# Fitting a minibinder to an Asgard thioredoxin

How does a small helical protein grip a surface where greasy side chains, positive charges and loop backbone lie close together? Burying nonpolar atoms is favorable, but taking water away from polar ones has a cost. That is the problem a 75-residue minibinder faces at this site on Thioredoxin-1 from the Asgard group.

Target sequence: MDEELERIKKDKMMKLMKDDMPTVGNFPIAEVVELDDNSIDSFVTQSGIVVIDCWAVWCGPCRTMEPIMKQLAKEWSGNVTVGKLNVDQNPRTSMKYGIASIPNFLVFQDGKFLGNVVGAVGKKPFEKLFKKLLSGDKDKKEGYT

Starting binder: SALEAFRRLVRELAAELGPEVVRERDLDELAREMRGEPILELVAAYYERVTPRLTPEQKREVMRRFIEFLRRQAQ

Predicted structure:
């Protein structure tokens, strides 16, 4: 009885420590990474969820999302990686993904482009999206939009 | 062809913004240099060639027009 309980506690402790440890050679990205047309393609091939904040200096609503995207990068580190890209300085990305209005957020999972989040939508829609993507793969036939 | 359709768009922009701002000869040069490249690569290269002569408002409008053109090429 006591031996079994201590074994369970030890197993739980080892799992928690293993899950919390950074990977060798790579640290989880917890800050928003600045990207350009030359760096974005390799950045979005990372495993997990990748979100690209597409912005420009003249975009007032883009600025309201900046602190929110910083929070998401920190809070979801290890599961979600966040980059940002200036559309005025990076026309290839704008053309490739048809970014005609901003704020615009490109969403990838495991290197696959899933679509855009358009507008200054706030934090909660992203949290809902991330939870769905991390747990909802088996429901693809149900047609959740 | 996609190149001839893009050339028509360049000519329209030249009429709207000025032939010294939006130069058809720049397209001719890029098209020769980029023979066989995807149309997206040519359009992006042309945008970069023209953008130093554009105001910020013109940059946004030209980008919008180029994105719409590329969407039509993709069907």
């Amino acid at each position: 009885m006591d031996e079994e309980l201590e074994r369970i506690k030890k197993d739980k402790m080892m799992k928690l420590m293993k899950d919390d440890m950074p990977t060798v050679g790579n640290f989880p990205i917890a800050e928003v990474v600045e990207l350009d047309d030359n760096s974005i393609d390799s950045f979005v091939t990372q495993s997990g969820i990748v979100v690209i904040d597409c912005w420009a200096v003249w975009c007032g609503p883009c600025r309201t999302m900046e602190p929110i995207m910083k929070q998401l990068a920190k809070e979801w580190s290890g599961n979600v990686t966040v980059g940002k890209l200036n559309v005025d300085q990076n026309p290839r990305t704008s053309m490739k993904y048809g970014i005609a209005s901003i704020p615009n957020f490109l969403v990838f999972q495991d290197g696959k482009f899933l679509g855009n989040v358009v507008g200054a939508v706030g934090k909660k829609p992203f949290e809902k999206l991330f939870k769905k993507l991390l747990s909802g793969d088996k429901d693809k036939k149900e047609g959740y939009t | 062809s996609a190149l001839e359709a893009f050339r028509r768009l360049v000519r329209e922009l030249a009429a709207e913004l000025g032939p010294e701002v939006v130069r058809e000869r720049d397209l001719d040069e890029l098209a020769r240099e980029m023979r066989g490249e995807p149309i997206l690569e040519l359009v992006a290269a042309y945008y970069e060639r023209v953008t130093p002569r554009l105001t910020p408002e013109q940059k946004r409008e030209v980008m919008r027009r180029f994105i719409e053109f590329l969407r039509r090429q993709a069907q």

The site comprises the target's helical residues Pro91, Arg92, Ser94, Met95 and Lys96 and its loop residues Trp58, Gly98, Ile99 and Ala100. The binder meets it with helices 3 and 4. All structures and binding outcomes here come from computation, and none has been measured.

## V43I

The binder's Val43, in helix 3, rests against target Met95. What happens with isoleucine there?

Predicted affinity rises, and V43I is kept. Ile43 touches the same methionine, and its extra carbon probably fills the space more snugly.

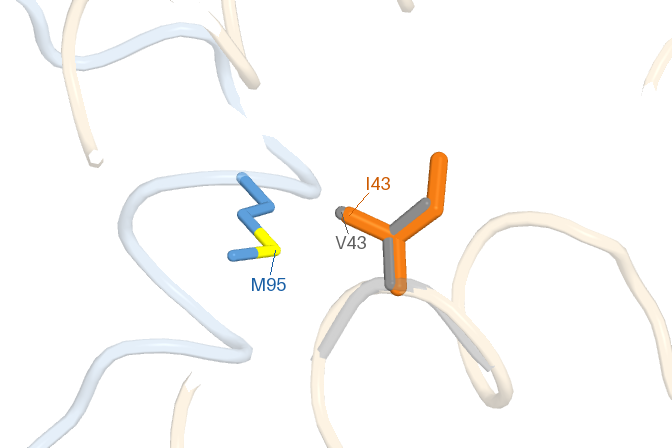
V43I beside target Met95, with the old side chain gray, the new one orange and the target residue blue. The close-ups each come from a single predicted structure, whose polar contacts are dashed; the text counts only contacts that most of the models share.

## R60P

In binder helix 4, Arg60 lies against target Trp58. How does proline compare?

The variant comes out behind in the prediction, so arginine stays. Pro60 still meets Trp58, but it likely covers the ring less well and may strain the helix.

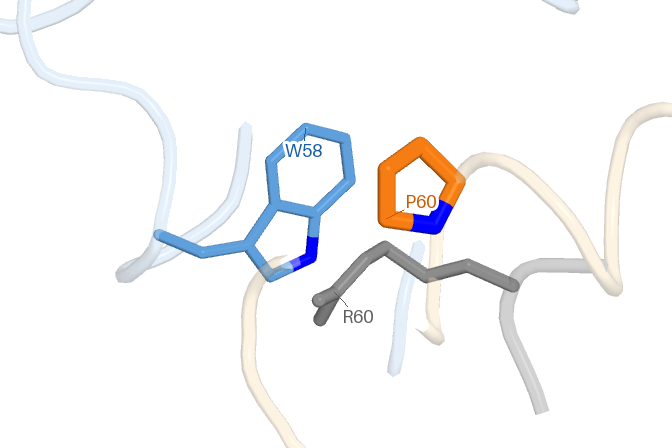
R60P with target Trp58.

## Y47E

Tyr47 of binder helix 3 covers target Pro91 and Met95. What does glutamate do in its place?

By the model, this variant is far less likely to bind, and it is dropped. No reliable pose emerges. A charge is presumably a poor substitute for an aromatic ring over two nonpolar residues.

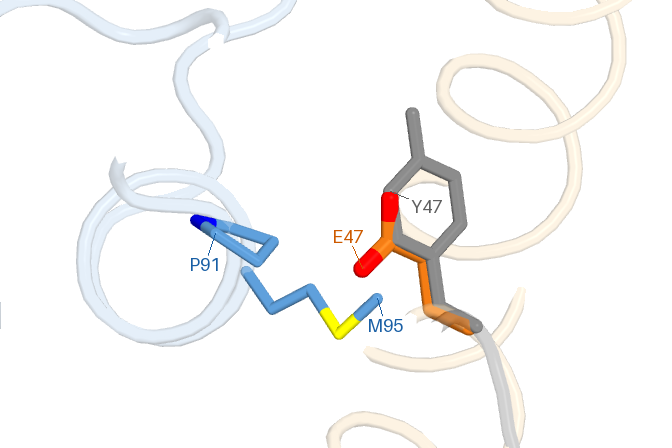
Y47E laid onto the earlier design's pose, with target Pro91 and Met95.

## L70V

The binder's Leu70 reaches target Met95 from helix 4. What if it is shortened to valine?

Predicted affinity falls, and leucine remains. Val70 only grazes Met95, suggesting that reach matters here. Binder Leu40 also shifts from target Lys96 to Arg92.

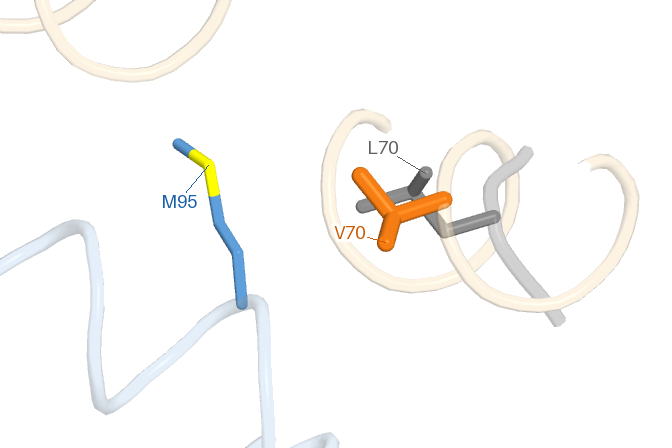
L70V with target Met95.

## I67M

Ile67, in binder helix 4, sits on the target's loop at Gly98 and Ile99. How does methionine fare?

It is expected to reduce affinity and is not kept. Met67 holds both contacts and adds target Met95 and Ala100, so the contacts alone do not explain the loss. Isoleucine's particular branched shape may suit the loop better.

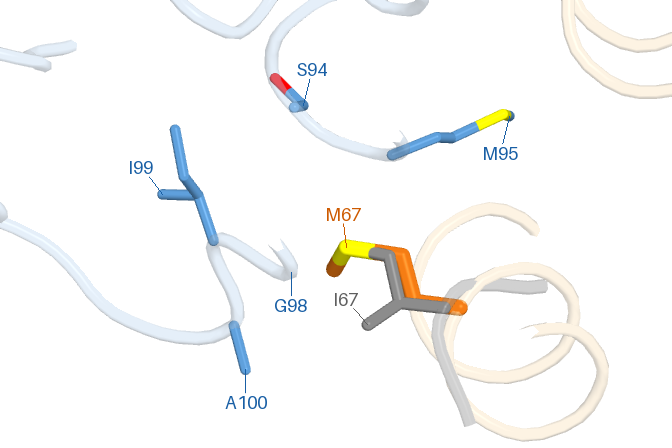
I67M with target Ser94, Met95, Gly98, Ile99 and Ala100.

## L70A

What if binder Leu70, which leans on target Met95, becomes alanine?

Predicted affinity falls sharply, and the mutation is discarded. The model cannot place the binder with confidence. Valine and alanine together suggest that the shorter this side chain gets, the more packing against Met95 is lost.

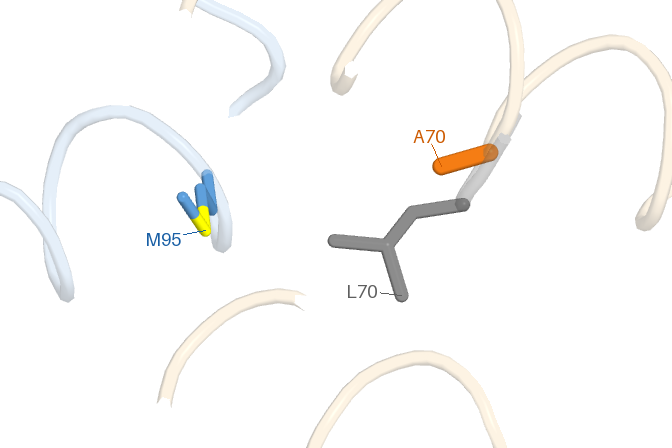
L70A with target Met95.

## E41D

Glu41 of binder helix 3 lies along target Arg92 and forms a salt bridge with it. What comes of the shorter acid, aspartate?

The variant comes out ahead in the prediction, so E41D joins V43I in the best design so far. Asp41 keeps the salt bridge without the packing, while binder Leu40 gains contact with Arg92. The shorter acid may leave the arginine better placed to meet that leucine.

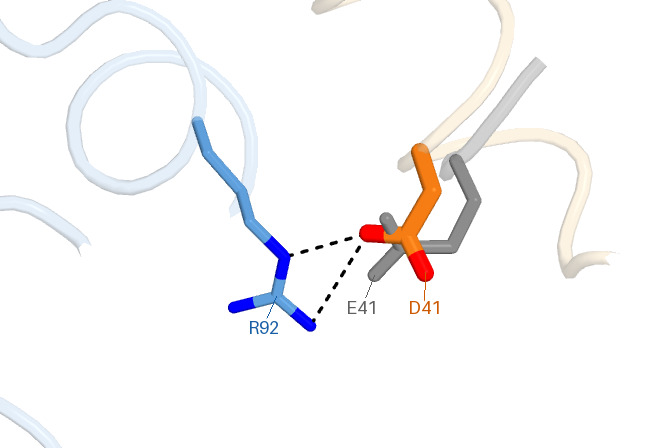
E41D with target Arg92.

## R71L

The binder's Arg71, in helix 4, only brushes target Gly98. What is the effect of leucine here?

Binding becomes much less likely, by the model, and arginine is retained. The variant has no dependable pose. So faint a contact does not explain so large a loss, though arginine's charge or its ability to donate hydrogen bonds may matter.

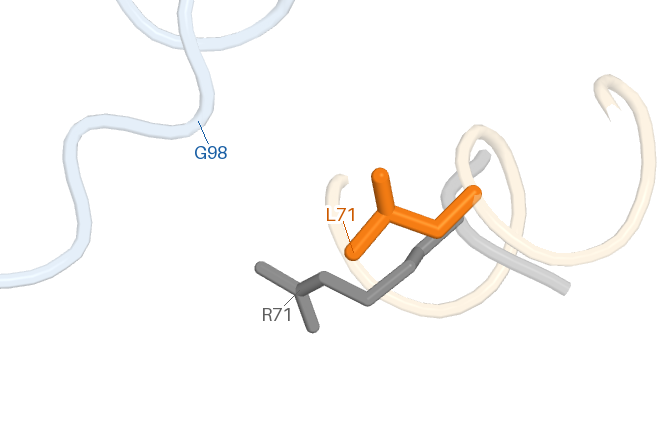
R71L with target Gly98.

## R60A

How does the binder respond when its Arg60, against target Trp58, is trimmed to alanine?

Predicted affinity falls, so Arg60 stays. Ala60 makes no lasting contact with the target. Since alanine suits helices and still loses, as proline does, the long arginine side chain itself probably contributes.

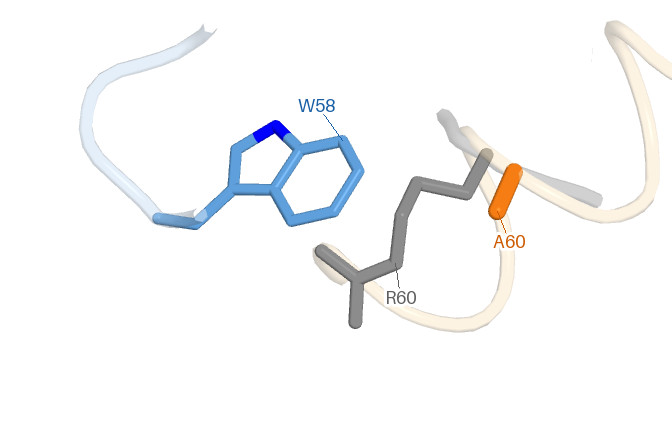
R60A with target Trp58.

## D41L

Binder Asp41 pairs its charge with target Arg92. What happens with nonpolar leucine instead?

The prediction puts this variant far behind the best design so far, which keeps Asp41. The binder's placement becomes uncertain. Leucine cannot form the salt bridge that both acids make, and that is the likely cause.

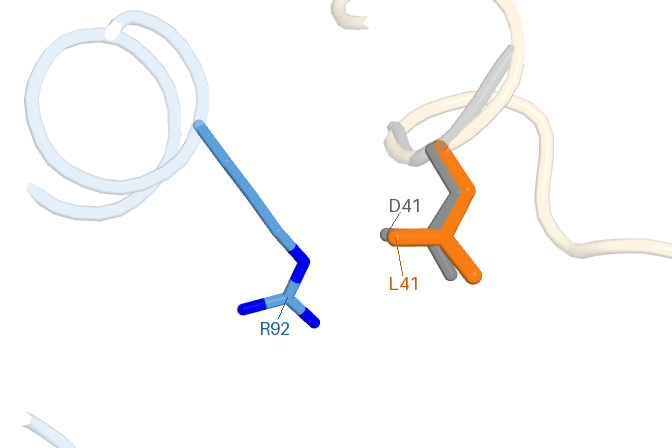
D41L laid onto the earlier design's pose, with target Arg92.

## L40E

Leu40, in binder helix 3, now touches target Arg92 and Met95. How does glutamate do beside these two?

It is expected to reduce affinity greatly and is set aside. Glu40 hardly reaches Met95. Any attraction to the nearby positive charges apparently fails to repay the lost nonpolar packing.

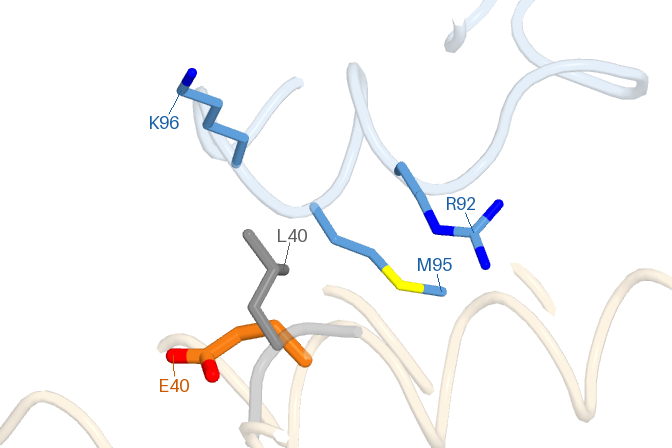
L40E with target Arg92, Met95 and Lys96.

## A44V

The small Ala44 of binder helix 3 touches target Arg92. What does the bulkier valine bring?

Predicted affinity rises, and A44V is carried forward with V43I and E41D. Val44 still rests on Arg92. Elsewhere, binder Arg71 gains a hydrogen bond to the backbone of target Gly98, and binder Glu48 no longer sits near the like charge of target Asp37. Valine may help by subtly reseating the binder.

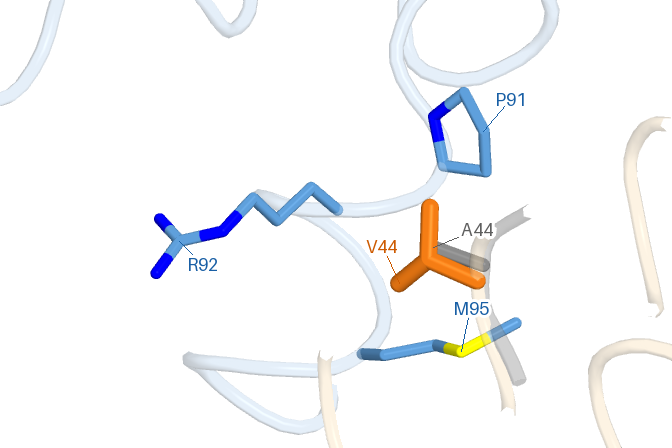
A44V with target Pro91, Arg92 and Met95.

## L40Y

In the best design so far, Leu40 lies against target Met95 and Lys96. What if it becomes tyrosine?

The variant is far less likely to bind, by the model, and leucine stays. Tyr40 keeps both contacts, adds target Arg92 and hydrogen-bonds to that residue's backbone. These contacts do not account for the loss, but the ring may be too bulky to sit comfortably.

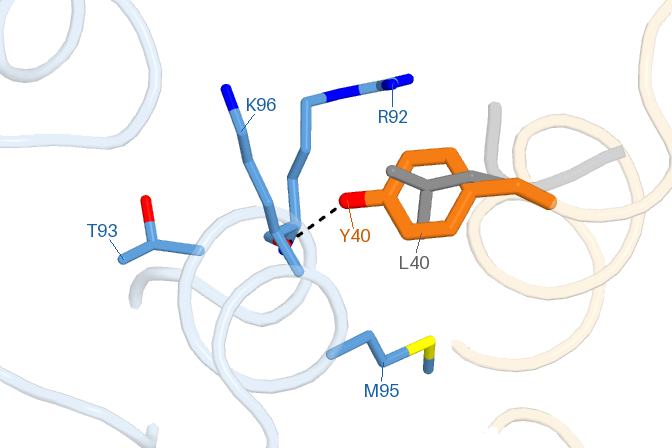
L40Y with target Arg92, Thr93, Met95 and Lys96.

## L40W

How does tryptophan compare with binder Leu40 against target Met95 and Lys96?

Predicted affinity drops steeply, and the mutation is rejected. The model finds no convincing arrangement for the complex. As with tyrosine, a large rigid ring probably fits this spot poorly.

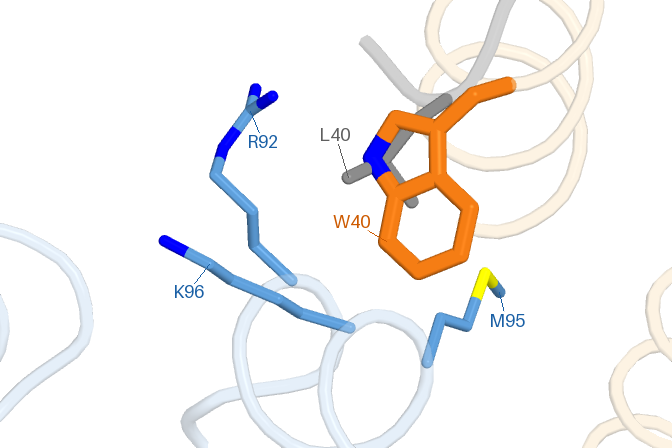
L40W with target Arg92, Met95 and Lys96.

## L40M

What about flexible methionine in place of binder Leu40, on target Met95 and Lys96?

It comes out behind in the prediction, though by less than the aromatic residues, and Leu40 is kept. Met40 retains both contacts and adds target Arg92, while binder Val44 picks up Met95. The added contacts leave the loss unexplained, but leucine's compact shape may be the better match.

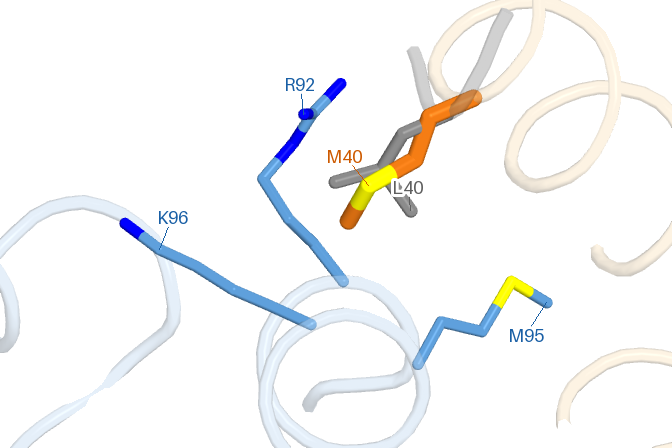
L40M with target Arg92, Met95 and Lys96.

## I67L

Binder Ile67 now touches target Met95, Gly98, Ile99 and Ala100. What changes with its isomer, leucine?

A large fall in affinity is predicted, so isoleucine remains. Leu67 loses Ile99. Binder Arg71 loses its hydrogen bond to Gly98, and binder Glu48 leaves target Pro91 and again lies near target Asp37, although binder Val44 gains Met95. Together with I67M, this suggests that branching close to the backbone helps seat the binder on the loop.

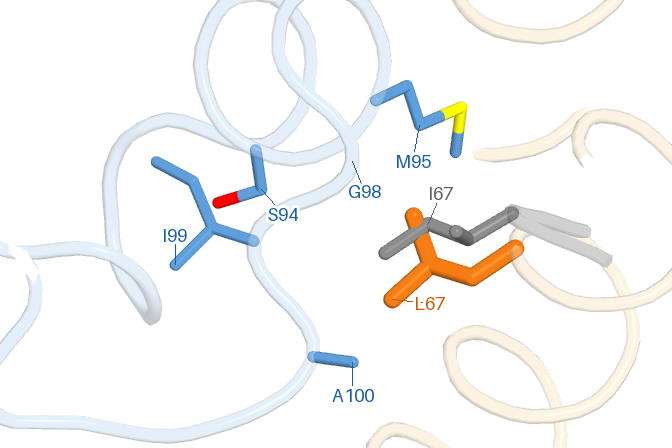
I67L with target Ser94, Met95, Gly98, Ile99 and Ala100.

## V43I, E41D and A44V together

The best design overall carries these three helix 3 mutations. It comes out far ahead of the start in the prediction, and its interface is modelled with confidence.

Final binder: SALEAFRRLVRELAAELGPEVVRERDLDELAREMRGEPILDLIVAYYERVTPRLTPEQKREVMRRFIEFLRRQAQ

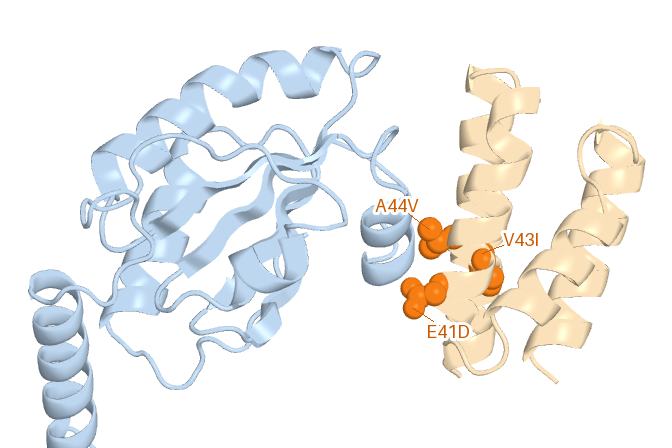
The final complex, with the target pale blue, the binder pale orange and the side chains changed by V43I, E41D and A44V as orange spheres.

## What does this target want from a binder?

The predictions favor a close nonpolar fit around target Met95, supplied by binder Leu40, Ile43, Tyr47, Met63, Phe66, Ile67 and Leu70. Among the residues tried, they prefer leucine at 40 and 70, isoleucine at 43 and 67, and tyrosine at 47. Met63 and Phe66 are untested.

Around that core, they favor a short acid at binder position 41 and valine at 44, both facing target Arg92. They also favor arginine at 60, against target Trp58, and at 71, within hydrogen-bonding reach of the target's Gly98 backbone.

The model argues against glutamate at binder positions 40 and 47, aromatic rings at 40, shorter side chains at 60 and 70, and leucine at 41, 67 or 71. Extra contacts are no guarantee either: methionine at 40 or 67 touches more of the target, yet predicted affinity falls.